Client: My target is a bacterial TfoX N-terminal domain-containing protein, or possibly one domain of it.

Target sequence: MLDSICPIHSSHYLCSNALSSNGASNMSVDSEFTAFVLDQLSSMGTFETSNQFGGTALLRNGAAFAKIKHGSLWLRVDAGNVDDFIEKGMVQYTYGKDGSRKLNFYETPAEVLEEAETLIQWATKACDAASRSKK

Starting nanobody: QVQLQESGGGLVQAGGSLRLSCAASGSTDSIDIMGWYRQAPGKEREFVAAINPGGITDYRDSVKGRFTISRDNAKNTVYLQMNSLKPEDTAVYYCAANVIDGGDLYLYWGQGTQVTVSS

Modelled complex:
Amino acid sequence: MLDSICPIHSSHYLCSNALSSNGASNMSVDSEFTAFVLDQLSSMGTFETSNQFGGTALLRNGAAFAKIKHGSLWLRVDAGNVDDFIEKGMVQYTYGKDGSRKLNFYETPAEVLEEAETLIQWATKACDAASRSKK
Amino acid sequence: QVQLQESGGGLVQAGGSLRLSCAASGSTDSIDIMGWYRQAPGKEREFVAAINPGGITDYRDSVKGRFTISRDNAKNTVYLQMNSLKPEDTAVYYCAANVIDGGDLYLYWGQGTQVTVSS
């Protein structure tokens, strides 16, 4: 059995270890989904990843534009792009003991996630939103 | 803004120990997760350990049982106790802090501290 896992990405762009050198080894569903997302975004240009506590943040210039958790991709929103998500019936990311706390991130529609060019367009808007809010 | 200052690096023989410290200053009330990454020459930066405000920890498999992360929330300081050091642990060690502010996520880095483990 091959136990090859790429748990951490570098600070400068997508870690090619997301392609998994172990092939068909026992990756978790979340690990396989993370690799899929990173592959879909591979032509987006540089970004940083941060893997902690079973989740992955995707960042530019120190601000997260995306988060991978709970088997979903969550994109940063503001007034410039949030309506795209609401029109698709997507939900906002929640956390905390009873889900009472919120991040400015919404779930990516499946049809967007499955088309790399479309996903990159939505992720670029998320980067713009994150850039507008950076203090 | 959060500023991170590492200390405690140095040269140590294999089997030895070092303790790294990282003090955070600035807008520290918004700090969520603190942790350590490392980068060896010619390699990508890799996760080492993280700790949340409640004391829950996570470790890279290759350091479990040898490294211990802890934090002093009153001092906004995170520590990495490194025992049973091996030459493959040689790297620049970076402190990192995740900040949640206004519903947004940010990542801040220290400048790094060199750890060299000689055989």

Where is the site?

Consultant: It spans several target strands, nearby loops carrying Phe53 and Asn104, and helical Ser133. Numbering is sequential along each chain, not by an antibody scheme. All structures and binding outcomes here are computed predictions, not measurements.

Client: The starting design is our parent. What does Asp104Asn do?

Consultant: In the binder's CDR3, Asp104 forms a salt bridge with target Arg76 and hydrogen bonds to target Asn104 and Ser133. The variant is predicted to bind far worse. It has no reliable pose, but asparagine is similar in size, which points to the lost charge.

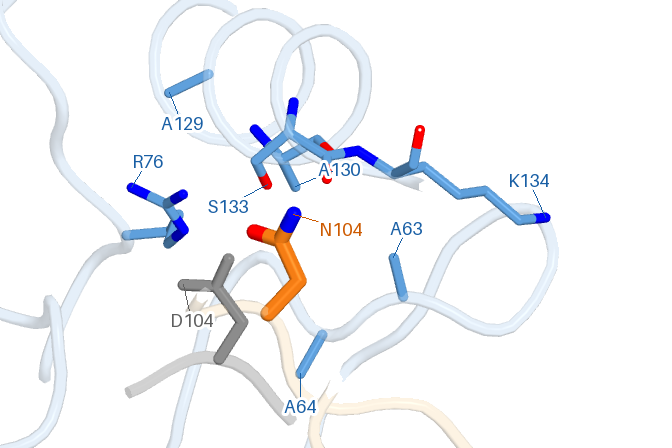
Asp104Asn is shown with the old side chain gray, the new orange, and target residues including Arg76 and Ser133 blue. Here and below, any dashes link polar atoms that lie close in one sampled model; the description keeps to bonds found in a majority of the models.

Client: What about Gly102Pro/Leu107Ile?

Consultant: Binder Gly102 hydrogen bonds through its backbone to target Asn104, while Leu107 rests against target Leu59 and pairs backbones with Gly62. Predicted binding is far worse, with no dependable placement. Either proline's rigidity or isoleucine's branching could distort CDR3.

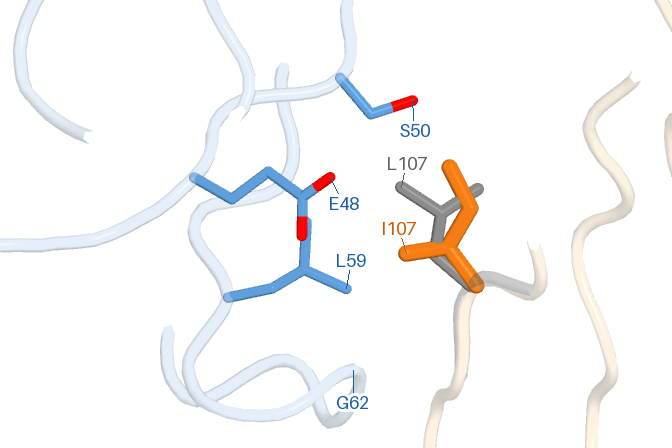
Leu107Ile is shown near target Leu59 and Gly62.

Client: And Tyr106Arg?

Consultant: Binder Tyr106 lies against target Ala63 and Lys134. With arginine, the design is expected to bind far worse. Its position is uncertain, but losing the ring's packing may be responsible.

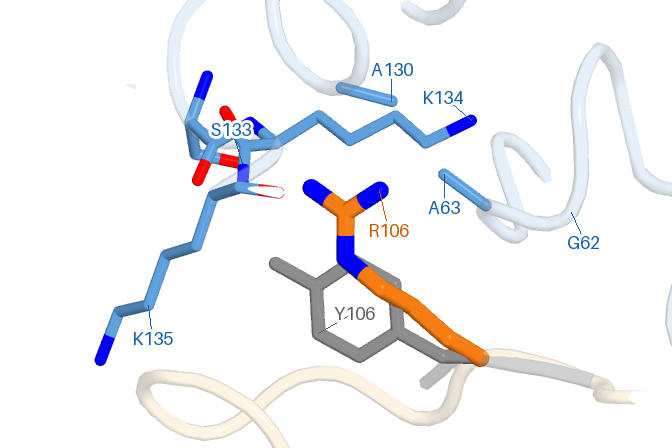
Tyr106Arg appears beside target Ala63 and Lys134.

Client: How does Asp104Arg fare?

Consultant: This replaces the acid paired with target Arg76, and is predicted to bind far worse. No clear pose emerges; plausibly, attraction has become repulsion.

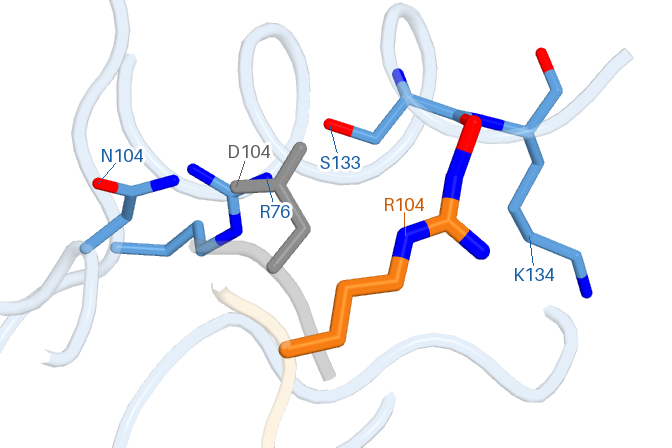
Asp104Arg is drawn with target Arg76, Asn104 and Ser133.

Client: What about Tyr106Glu?

Consultant: The ring against target Ala63 and Lys134 gives way to an acid. Modelled binding is worse, and the placement unreliable. Since neither charge substitutes for tyrosine, its packing probably matters.

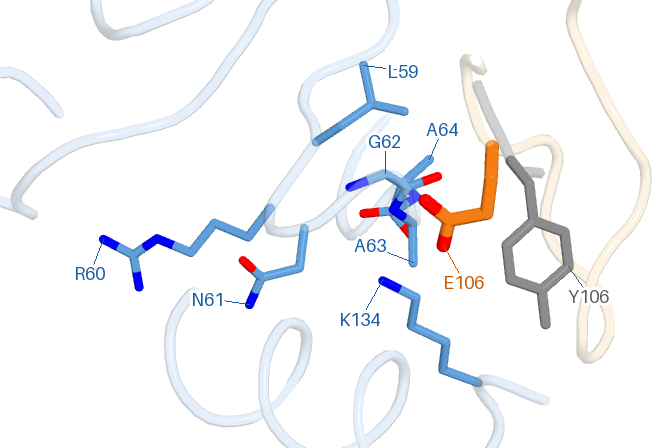
Tyr106Glu is shown near target Ala63 and Lys134.

Client: And Gly102Ser/Gly103Asn?

Consultant: Both binder glycines use their backbones to hydrogen bond with target Asn104. This variant is predicted to bind far worse and cannot be placed with confidence. The turn may need glycine's flexibility, though neither change is isolated.

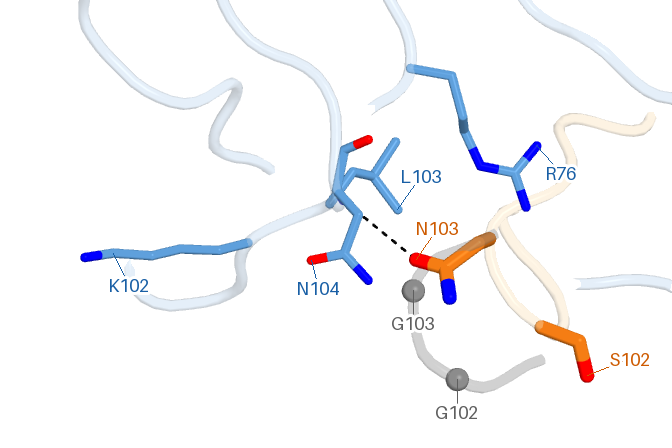
Gly102Ser/Gly103Asn appears with target Leu103 and Asn104.

Client: What does Leu107Gln do?

Consultant: It replaces the leucine touching target Leu59, and computed binding is worse. The pose is unsettled, but a polar amide presumably suits that hydrophobic neighbour less well.

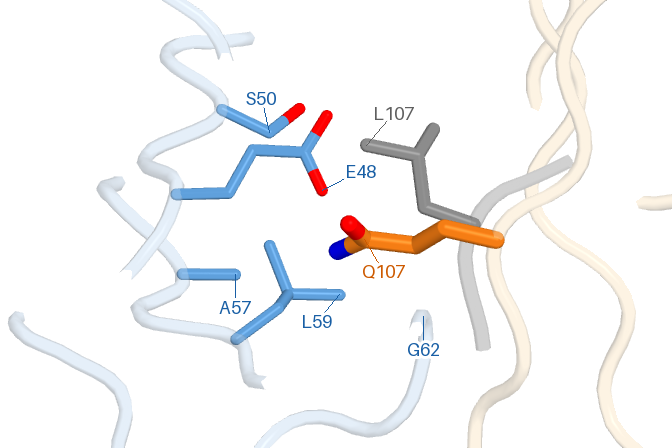
Leu107Gln is drawn near target Leu59 and Gly62.

Client: And Thr57Ala, in CDR2?

Consultant: Binder Thr57 only grazes target Phe53. Predicted binding is essentially unchanged, so the parent stays. Alanine makes no lasting contact, suggesting this side chain contributes little.

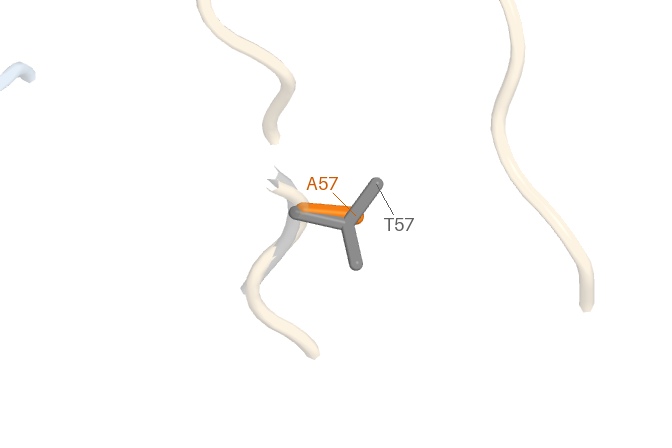
Thr57Ala is shown with no target residue close enough to draw.

Client: What about Ser30Leu/Ile56Glu?

Consultant: Ser30 in CDR1 has no stable target contact, while Ile56 in CDR2 leans on target Phe53. The pair is predicted to bind better and becomes the parent. Leu30 also makes no stable contact, Glu56 only brushes Phe53, and binder Leu105 loses its contact with target Leu103. These contacts do not explain the gain, and neither change can be credited alone.

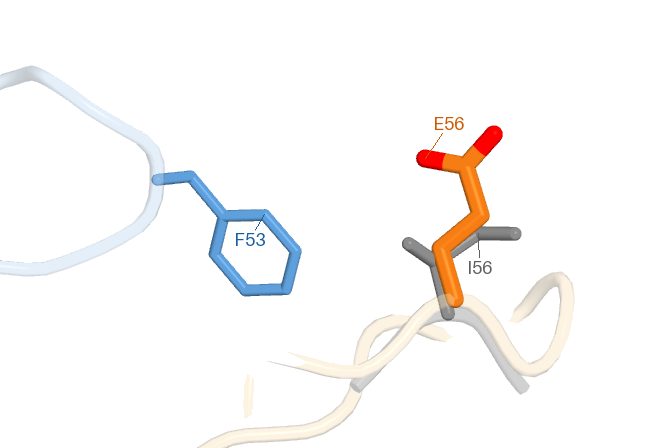
Ile56Glu appears beside target Phe53.

Client: On that parent, how does Asp58Leu fare?

Consultant: Binder Asp58 sits against target Phe53 and hydrogen bonds to its backbone. Leucine is expected to bind far worse. No trustworthy pose results, perhaps because its side chain cannot make that bond.

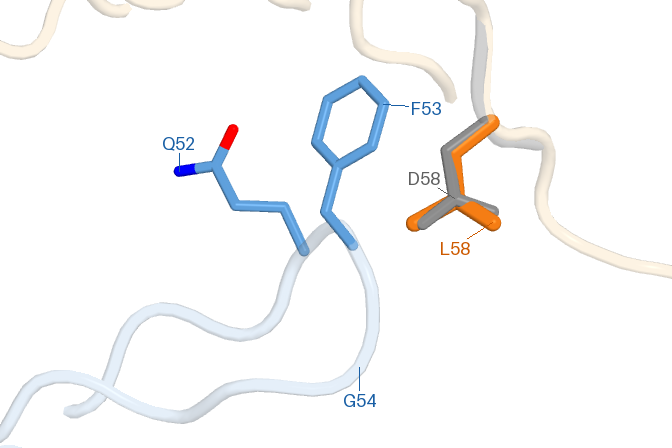
Asp58Leu is shown with target Gln52, Phe53 and Gly54.

Client: And Asp104Glu/Tyr106Gln?

Consultant: Binder Asp104 still engages target Arg76, Asn104 and Ser133, while Tyr106 now touches target Ala63 and hydrogen bonds to the Ser133 backbone. The prediction is far worse binding, with no settled pose. Keeping the charge is not enough here: the longer acid, the missing ring or both may be responsible.

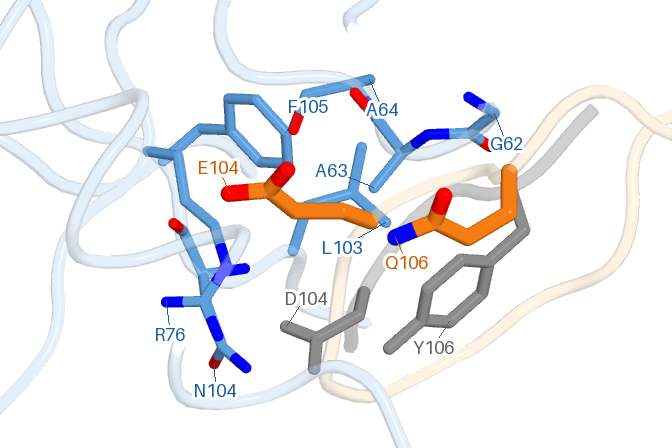
Asp104Glu/Tyr106Gln is drawn near target Ala63, Arg76 and Asn104.

Client: What does Asn98Tyr do?

Consultant: Asn98 in CDR3 hydrogen bonds to target Gln52. This variant is predicted to bind far better and becomes the parent. The pose shifts, and Tyr98 both contacts and hydrogen bonds to target Ser50 and Gln52. Its ring likely covers more of the strand while its hydroxyl satisfies polar partners.

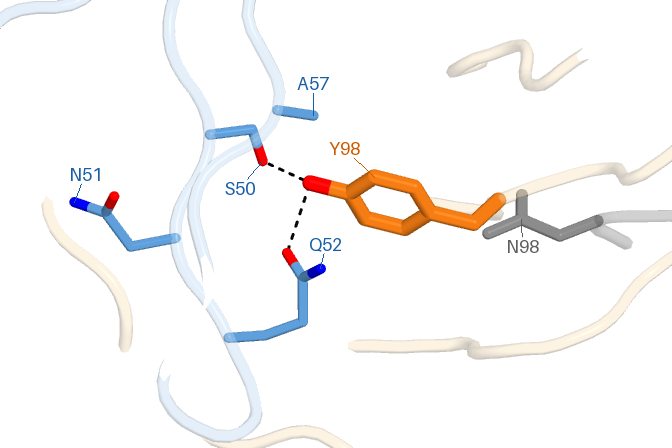
Asn98Tyr appears with target Ser50 and Gln52.

Client: What about Leu107Val?

Consultant: Binder Leu107 still meets target Leu59 and the Gly62 backbone. With valine, modelled binding is far worse. Both contacts survive, but the binder's framework Tyr37 loses its hydrogen bond to target Gln52. The shorter side chain may seat the interface differently.

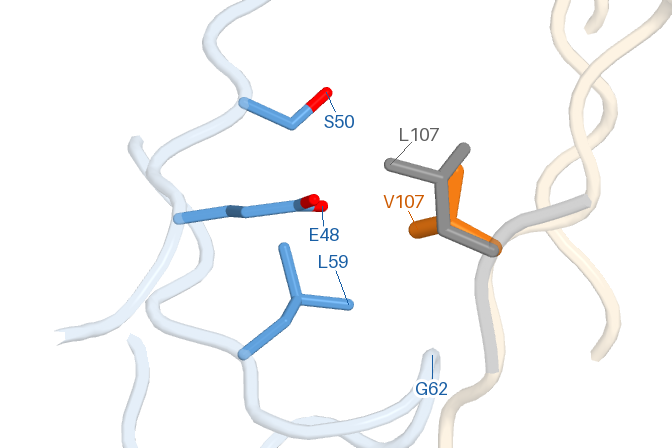
Leu107Val is shown beside target Leu59 and Gly62.

Client: And Leu105Phe?

Consultant: Binder Leu105 nestles against target Ala64 and Phe105, pairing backbones with Ala64. The variant is predicted to bind far worse. It keeps those contacts and adds target Ala57, but the pose shifts, so the ring may be too bulky for this spot.

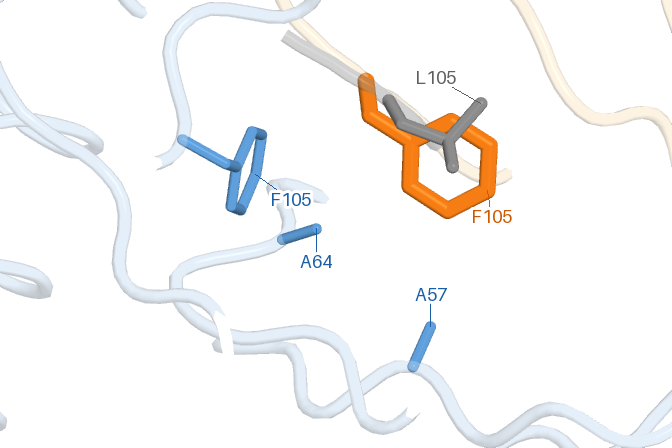
Leu105Phe is drawn with target Ala57, Ala64 and Phe105.

Client: How does Ile51Phe fare?

Consultant: Ile51 in CDR2 has only a glancing contact with target Phe53. Expected binding is far worse. The new ring's contact is just as marginal, but the pose moves and binder Tyr98 loses its hydrogen bond to target Gln52. Extra bulk may disturb the nanobody's own packing.

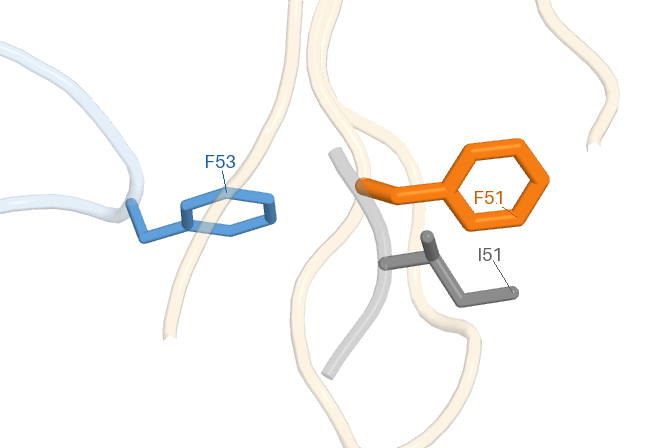
Ile51Phe appears near target Phe53.

Client: What does Tyr98Arg do?

Consultant: It removes the ring engaging target Ser50 and Gln52, and is predicted to bind far worse. In a shifted pose, Arg98 lies near target Lys67. Binder Ile100 leaves target Tyr95, while binder Leu105 regains target Leu103. Charge repulsion probably compounds the loss of tyrosine's contacts.

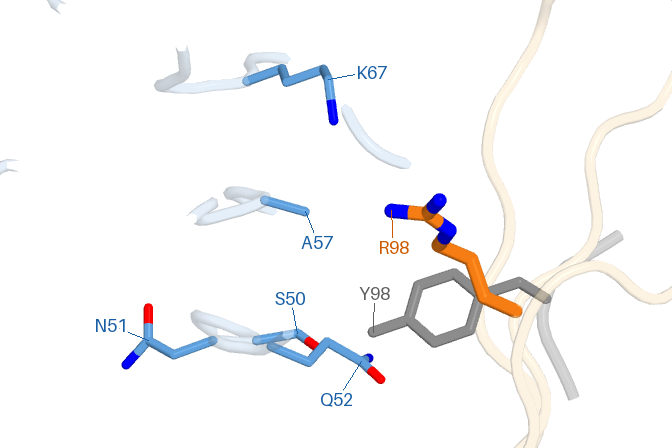
Tyr98Arg is shown with target Ser50, Gln52 and Lys67.

Client: And Leu107Lys?

Consultant: A charged residue replaces the leucine at target Leu59 and Gly62. Computed binding is far worse. Lys107 finds no steady partner and the pose shifts, separating binder Ile33 from target Gln52, Tyr37 from the target Asn51 backbone, and Leu105 from target Phe105. Taken together, the variants here suggest that leucine's shape matters as well as its hydrophobicity.

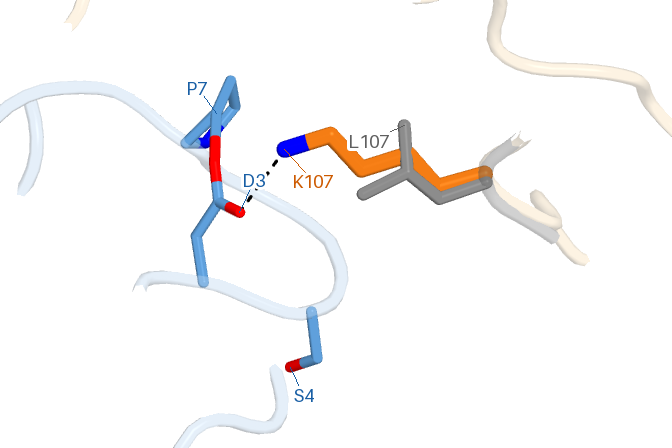
Leu107Lys is drawn with target Asp3, Ser4 and Pro7.

Client: Which design is best overall?

Consultant: The one carrying Ser30Leu/Ile56Glu/Asn98Tyr. It is predicted to bind far better than the start, with moderate confidence in its modelled interface.

Final sequence: QVQLQESGGGLVQAGGSLRLSCAASGSTDLIDIMGWYRQAPGKEREFVAAINPGGETDYRDSVKGRFTISRDNAKNTVYLQMNSLKPEDTAVYYCAAYVIDGGDLYLYWGQGTQVTVSS

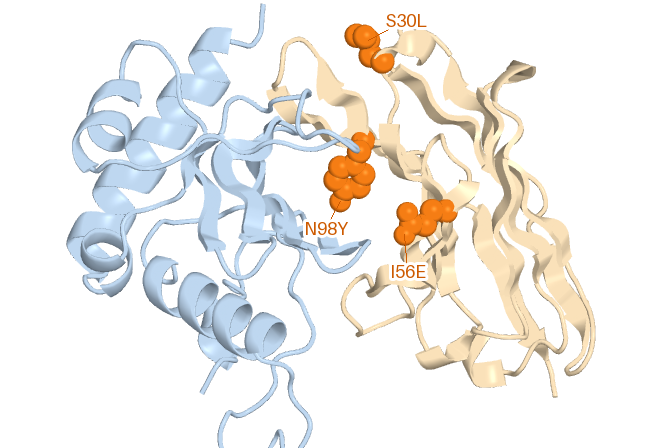
The whole complex shows the target pale blue, the binder pale orange, and the Ser30Leu/Ile56Glu/Asn98Tyr side chains as orange spheres.

Client: So what does this target want from a binder?

Consultant: The predictions favor a CDR3 whose backbone hydrogen bonds to target Gly62, Ala64 and Asn104. On the binder, they prefer glycines at 102 and 103, though these were changed only in combinations, aspartate at 104 facing target Arg76, leucines at 105 and 107 for hydrophobic patches, and tyrosine at 106.

They also favor binder Tyr98, which joins framework Tyr37 in hydrogen bonding to target Ser50 and Gln52. Target Phe53 is surrounded by binder Ile33, Ala50, Asn52, Glu56 and Asp58, with Asp58 also bonding to its backbone.

They argue against neutralizing or reversing the binder's charge at 104, charged residues at 106, arginine at 98, leucine at 58, phenylalanine at 51 or 105, and shorter or polar side chains at 107. An added contact is no guarantee of better predicted binding if the rest of the interface must move to make room.